Researcher: The target is bacterial inosine-5'-monophosphate dehydrogenase.

Target sequence: MKIVRQLLESKGNSILAVTPDTCVYDALVIMAEKHVGALLVMEGDRLVGIFSERDYAREIALKGKTSRDTPISAAMTPQHCLITVTLNDTVESCMNLISDKRIRHLPVLDDGRVVGVLSIGDLVKETIAHQRFLIDQLESYIKS

Starting minibinder: MSELERAKARFMRLKRAHYRVFEQLLVDSQGGGQDDKLESLIEENLRIIKQILETFAKIKALSQ

Co-folded model of the target and the binder:
Amino acid sequence: MKIVRQLLESKGNSILAVTPDTCVYDALVIMAEKHVGALLVMEGDRLVGIFSERDYAREIALKGKTSRDTPISAAMTPQHCLITVTLNDTVESCMNLISDKRIRHLPVLDDGRVVGVLSIGDLVKETIAHQRFLIDQLESYIKS
Amino acid sequence: MSELERAKARFMRLKRAHYRVFEQLLVDSQGGGQDDKLESLIEENLRIIKQILETFAKIKALSQ
């Protein structure tokens, strides 16, 4: 079973981030262009939050704000509310966190610094490949 | 039916259940499903894989 380090190495660990004063509209453009559902919000190397399509729906659309007039810091999930993982966590433990906490993105920290982000899609894709392989091997043993 | 035969039959039922949940996860993980549905499917997937491993361990023990 892969750990987070191995998954980031295979998926790539480029970090898509914006600053807290980025307006929500510009963040949405980046998310659309890069085909991602969330962006990290950073001040230099410091993670200060995450902004997702879910945050847009709840903090902008339902509250009648405009995306051009709202800084991302006013709509994001702030750092103190974030659930994060480390490079040594397993893909299975990340799947359990996503299920238990009902979240779709997990920032990955190494010694307090952001080194990547995992989406629910990344975790499902990896889990599926591993589970199918495992089950086929167990069935082969039973049938031998 | 022997205990070994029952355990093998259970393994095959669990494999089929896993495949069904797996197909739904592929569809819903691509953004077409509701958040509650996707989270429920992940929980079900994790339960089924745990049961598969437990059933396999029983089959292995019964085959000694």

Modeller: Every structure here, and every gain, loss or tie, is computed rather than measured.

Researcher: In the binder's first helix, Lys15 lies against the target's Ile135 and forms a salt bridge with Glu139. How does K15E affect the predicted favourability of binding?

Modeller: It is about the same, so the starting design remains the reference. Glu15 keeps the Ile135 contact but sits near the target's negative Asp136 and Glu139. The contacts don't explain why this is tolerated.

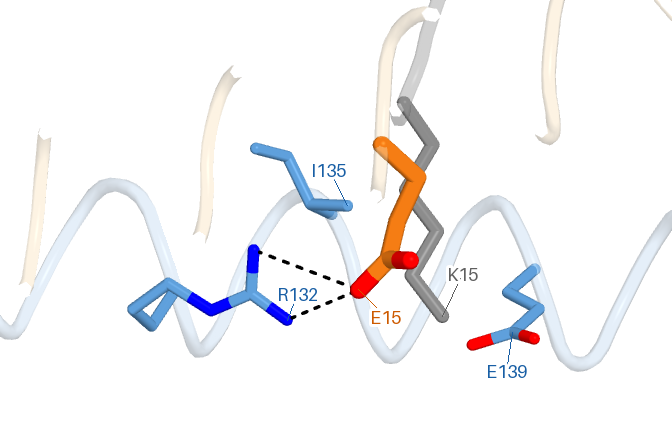
K15E, with the old side chain gray, the new one orange, and target residues Arg132, Ile135 and Glu139 blue. Here and below, any dashes link polar atoms that lie close in one sampled model; the description keeps to bonds found in a majority of the models.

Researcher: Leu26, on the same helix, rests on the target's Ile128. Is L26V worse than the reference?

Modeller: No, they're predicted to be comparable, so leucine stays. The shorter valine has no stable target contact, suggesting that this one is dispensable.

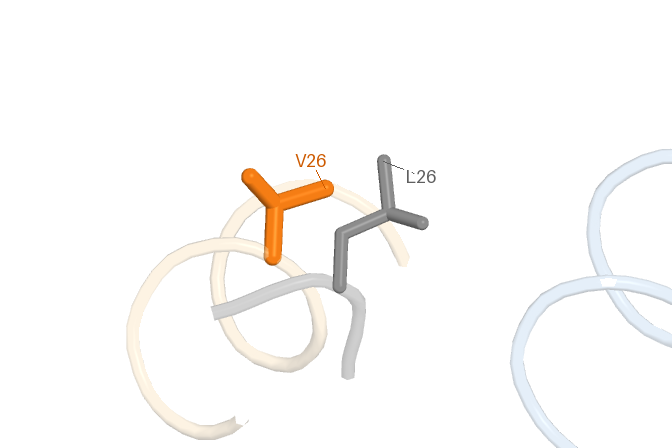
L26V, with the old binder overlaid on the new pose and no target residue near enough to draw.

Researcher: Could L26I, at that same Ile128 contact, cost some grip?

Modeller: No, the modelled grip holds, and the reference stands. Isoleucine also lacks a lasting contact, supporting the same reading.

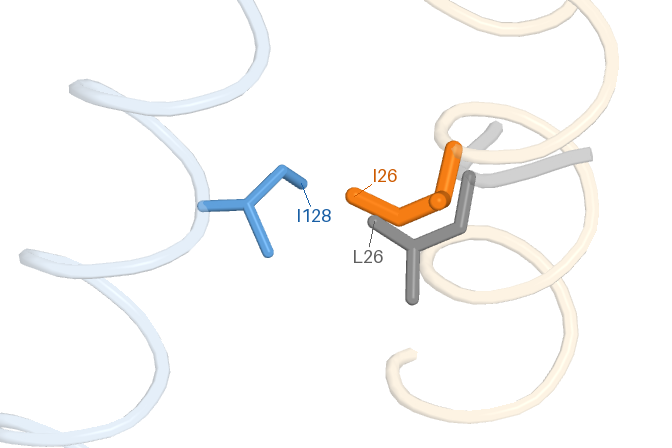
L26I beside target Ile128.

Researcher: In the second helix, Ile49 meets the target's Gln131 and Ile135. Does I49F reduce affinity?

Modeller: No, predicted affinity increases, and this becomes the reference. Phe49 keeps both contacts and adds the target's Leu134. The larger ring probably covers more of this hydrophobic helix face.

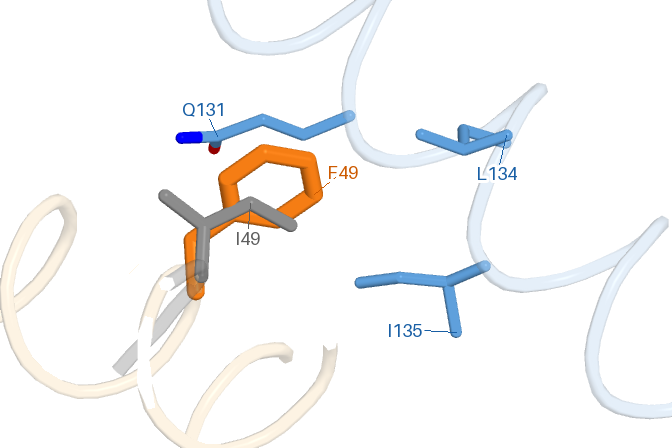
I49F with target Gln131, Leu134 and Ile135.

Researcher: Ser29, in the first helix, touches the target's Val124. How's binding affected by S29N?

Modeller: It isn't, really, in the predictions, so serine stays. Asn29 leaves Val124 and only grazes the target's Gly121, so serine's contact may matter little.

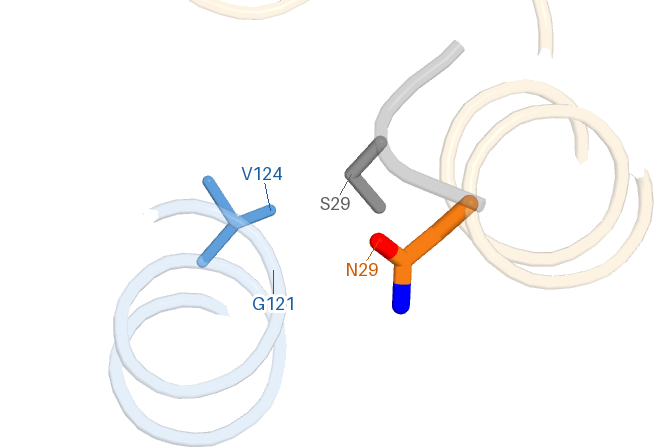
S29N with target Gly121 and Val124.

Researcher: Leu53, in the second helix, just brushes the target's Leu134 and Leu138. What does L53I do to the favourability of binding?

Modeller: The estimate is essentially unaffected, and leucine stays. Its isomer skims the same pair, apparently offering no better packing.

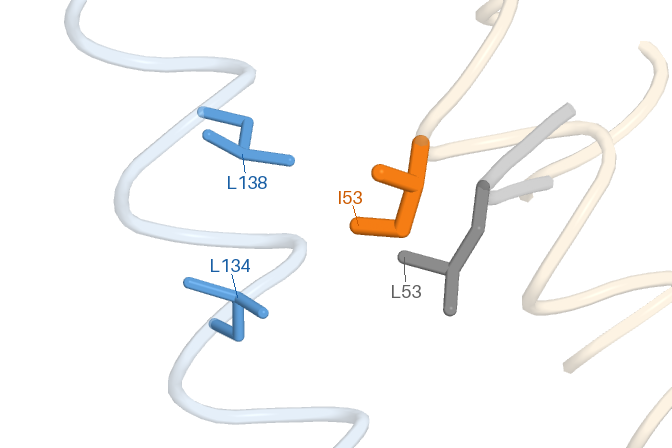
L53I with target Leu134 and Leu138.

Researcher: Back at Ser29, against the target's Val124, is S29R worse than the reference?

Modeller: No, predicted binding is comparable, and the reference holds. Arginine makes only glancing contact with the target's Gly121 and Lys125. Like asparagine, it seems to find no useful partner.

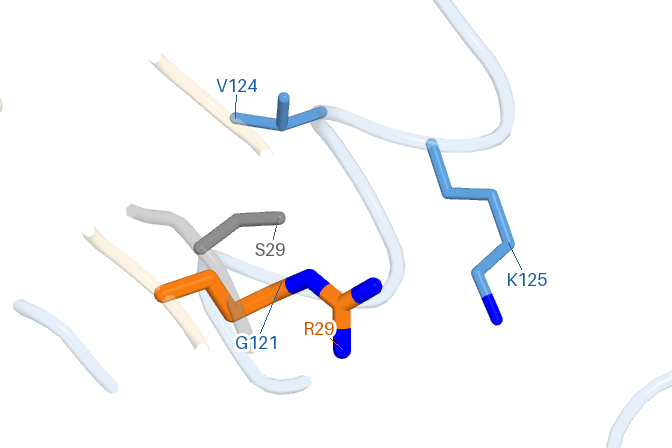
S29R with target Gly121, Val124 and Lys125.

Researcher: Asn45, in the second helix, hydrogen-bonds to the target's Gln131. Could N45V loosen the grip?

Modeller: No, the computed grip stays as before, and asparagine remains. Valine's side chain cannot make that bond and scarcely reaches Gln131. Shifts elsewhere may compensate: binder Tyr19 gains target Arg132, and binder Phe22 gains Val124 and Thr127, though binder Ile42 loses Val124.

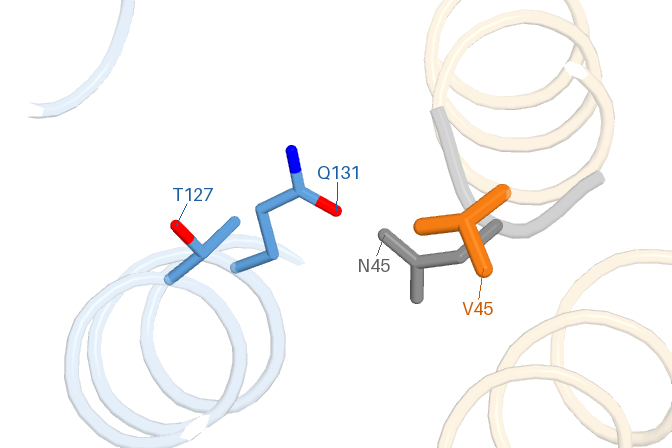
N45V with target Thr127 and Gln131.

Researcher: Glu39, also in the second helix, lies against the target's Arg102 in a salt bridge. Does E39F reduce affinity?

Modeller: No, predicted affinity rises greatly, and E39F joins I49F in the reference. Phe39 rests on the target's loop residues Arg102 and Ile103 and on Ile120, while binder Asp35 gains a salt bridge to target Arg58. Burying that nonpolar patch probably outweighs the lost charge pair.

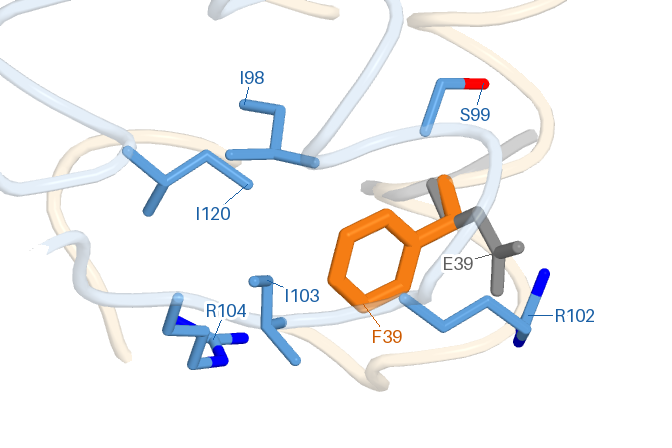
E39F with target Ile98, Ser99, Arg102, Ile103, Arg104 and Ile120.

Researcher: Phe22, in the first helix, presses against the target's Ile128 and Arg132. How's binding affected by F22G?

Modeller: Positively, by prediction, so F22G enters the reference. Glycine hardly reaches either residue. Binder Tyr19 gains packing and a backbone hydrogen bond with Arg132, and binder Lys15 gains a salt bridge to target Asp136. Binder Leu25 and Ile42 lose target Ile128 and Val124, respectively. Removing the ring may let the helix settle differently, but glycine usually destabilises helices, and the cause is uncertain.

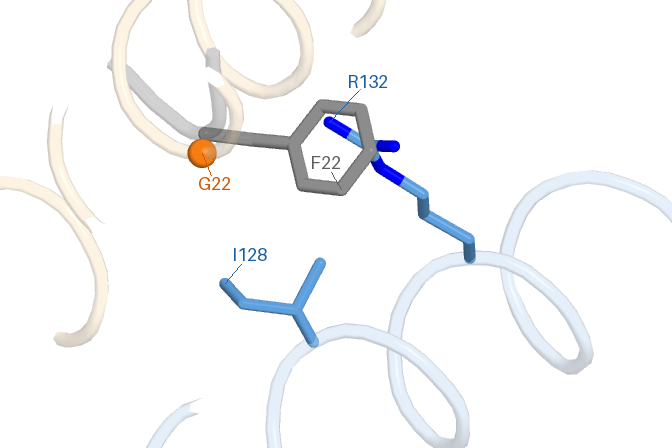
F22G with target Ile128 and Arg132.

Researcher: Binder Phe49 covers the target's Gln131, Leu134 and Ile135. How does F49Y change the favourability of binding?

Modeller: It is predicted to stay level, so phenylalanine remains. Tyrosine keeps the same contacts, suggesting that the ring does the work and the hydroxyl adds little.

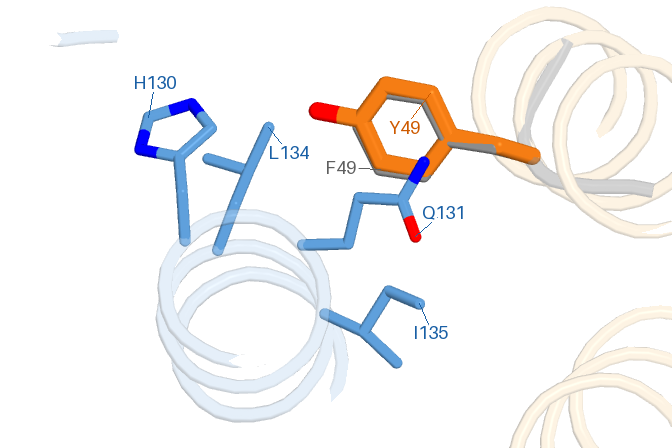
F49Y with target His130, Gln131, Leu134 and Ile135.

Researcher: Tyr19, in the first helix, has that packing and backbone bond with the target's Arg132. Is Y19S worse than the reference?

Modeller: No, they're comparable as modelled, and tyrosine stays. Serine only brushes Arg132, so Tyr19's contacts alone are unlikely to explain the gain from F22G.

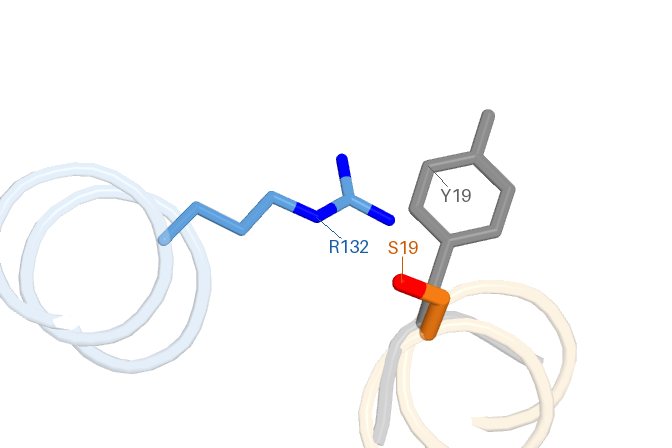
Y19S beside target Arg132.

Researcher: One turn along, Glu23 forms a salt bridge with the target's Arg132. Could E23L cost some grip?

Modeller: No, the expected grip is unchanged, as is the reference. Leucine hardly meets Arg132, and binder Tyr19's backbone bond disappears too. Neither polar link seems essential.

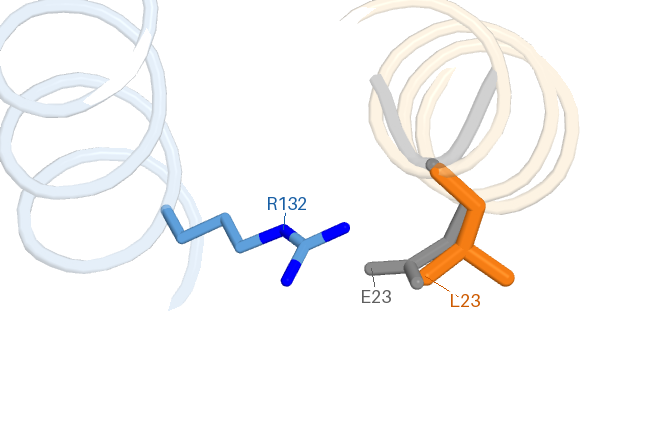
E23L beside target Arg132.

Researcher: Does E23S, replacing that same salt-bridging glutamate, reduce affinity?

Modeller: No, predicted affinity seems steady, and glutamate stays. Serine hydrogen-bonds to the target's Arg132, and binder Leu26 picks up target Val124. With leucine also tolerated, position 23 appears undemanding.

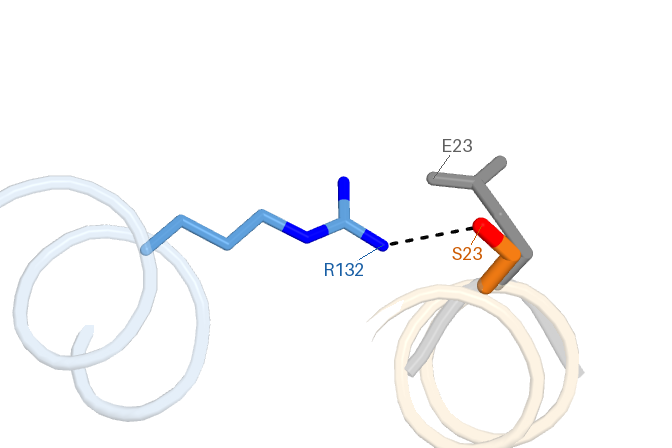
E23S beside target Arg132.

Researcher: Ile52, in the second helix, sits against the target's Ile135. How's binding affected by I52F?

Modeller: Hardly at all in the predictions, so isoleucine stays. The ring keeps Ile135 and adds target Leu138, while binder Lys15 loses its bridge to target Asp136. Extra bulk here seems to bring no net benefit.

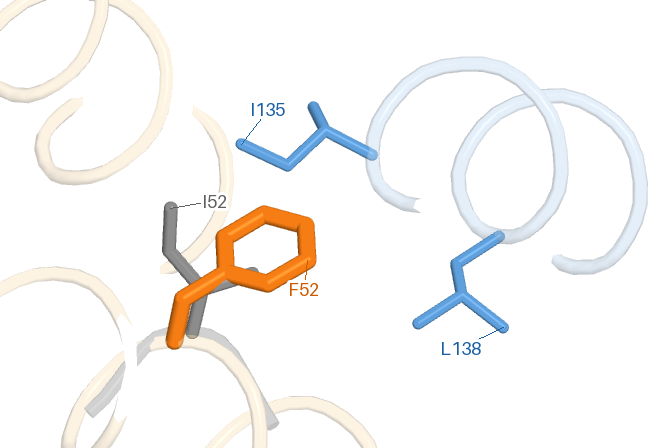
I52F with target Ile135 and Leu138.

Researcher: Leu25, in the first helix, contacts the target's Val124. How does L25F affect the favourability of binding?

Modeller: It goes down in the predictions, so the reference keeps leucine. Phe25 reaches target Ile120 as well as Val124, and binder Ile42 regains Val124. However, binder Ser29 loses Val124, binder Leu38 loses Ile120, and the binder's loop residue Gly33 loses its backbone hydrogen bond to target Arg104. The ring probably crowds out its neighbours.

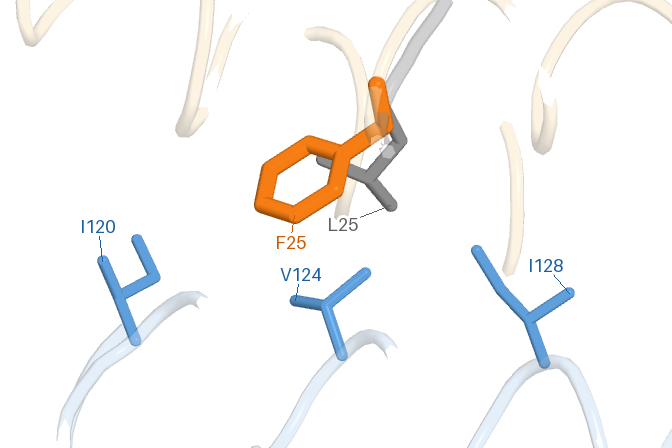
L25F with target Ile120, Val124 and Ile128.

Researcher: Binder Lys15 lies on the target's Ile135 and Glu139, with salt bridges to Asp136 and Glu139. Is K15N worse than the reference?

Modeller: No, predicted binding is comparable, and lysine stays. Asparagine keeps Ile135 and hydrogen-bonds to Glu139. Together with the K15E round, this suggests that the positive charge is optional.

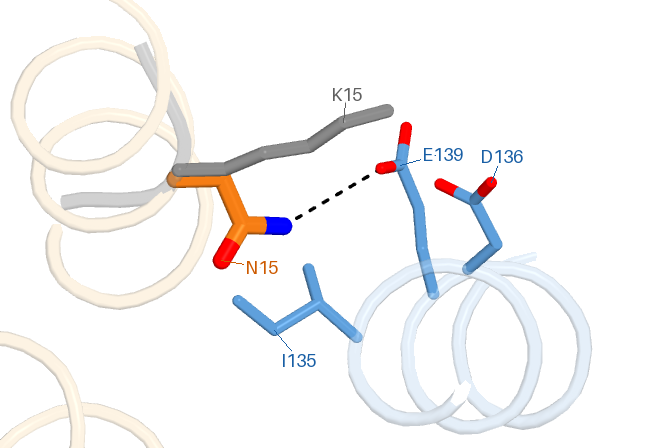
K15N with target Ile135, Asp136 and Glu139.

Researcher: Which design is best overall?

Modeller: The one with the mutations I49F, E39F and F22G, which is predicted to bind far better than the start, with a confidently modelled interface.

Its sequence: MSELERAKARFMRLKRAHYRVGEQLLVDSQGGGQDDKLFSLIEENLRIFKQILETFAKIKALSQ

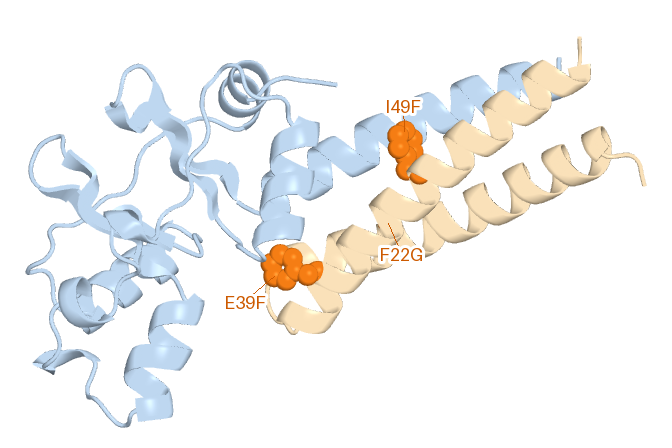
The whole complex, with the target pale blue, the binder pale orange, and the changes F22G, E39F and I49F as orange spheres.

Researcher: What does this target want from a binder?

Modeller: The predictions favour aromatic rings on two largely nonpolar patches. Binder position 39 gains most, with phenylalanine against the target's Arg102, Ile103 and Ile120. Position 49 suits phenylalanine or tyrosine against the target's Gln131, Leu134 and Ile135. Binder Phe11 and Phe56 cover target Leu138 and Ile142, and binder Asp35 pairs with target Arg54 and Arg104, though no round tests those positions.

Bulk is best avoided at binder positions 22 and 25, where the predictions prefer glycine and leucine, respectively, to phenylalanine. The polar links at positions 15, 19, 23 and 45 appear individually replaceable, and the substitutions at 26, 29, 52 and 53 make little difference. A larger side chain seems to pay where it covers open hydrophobic surface without displacing its neighbours.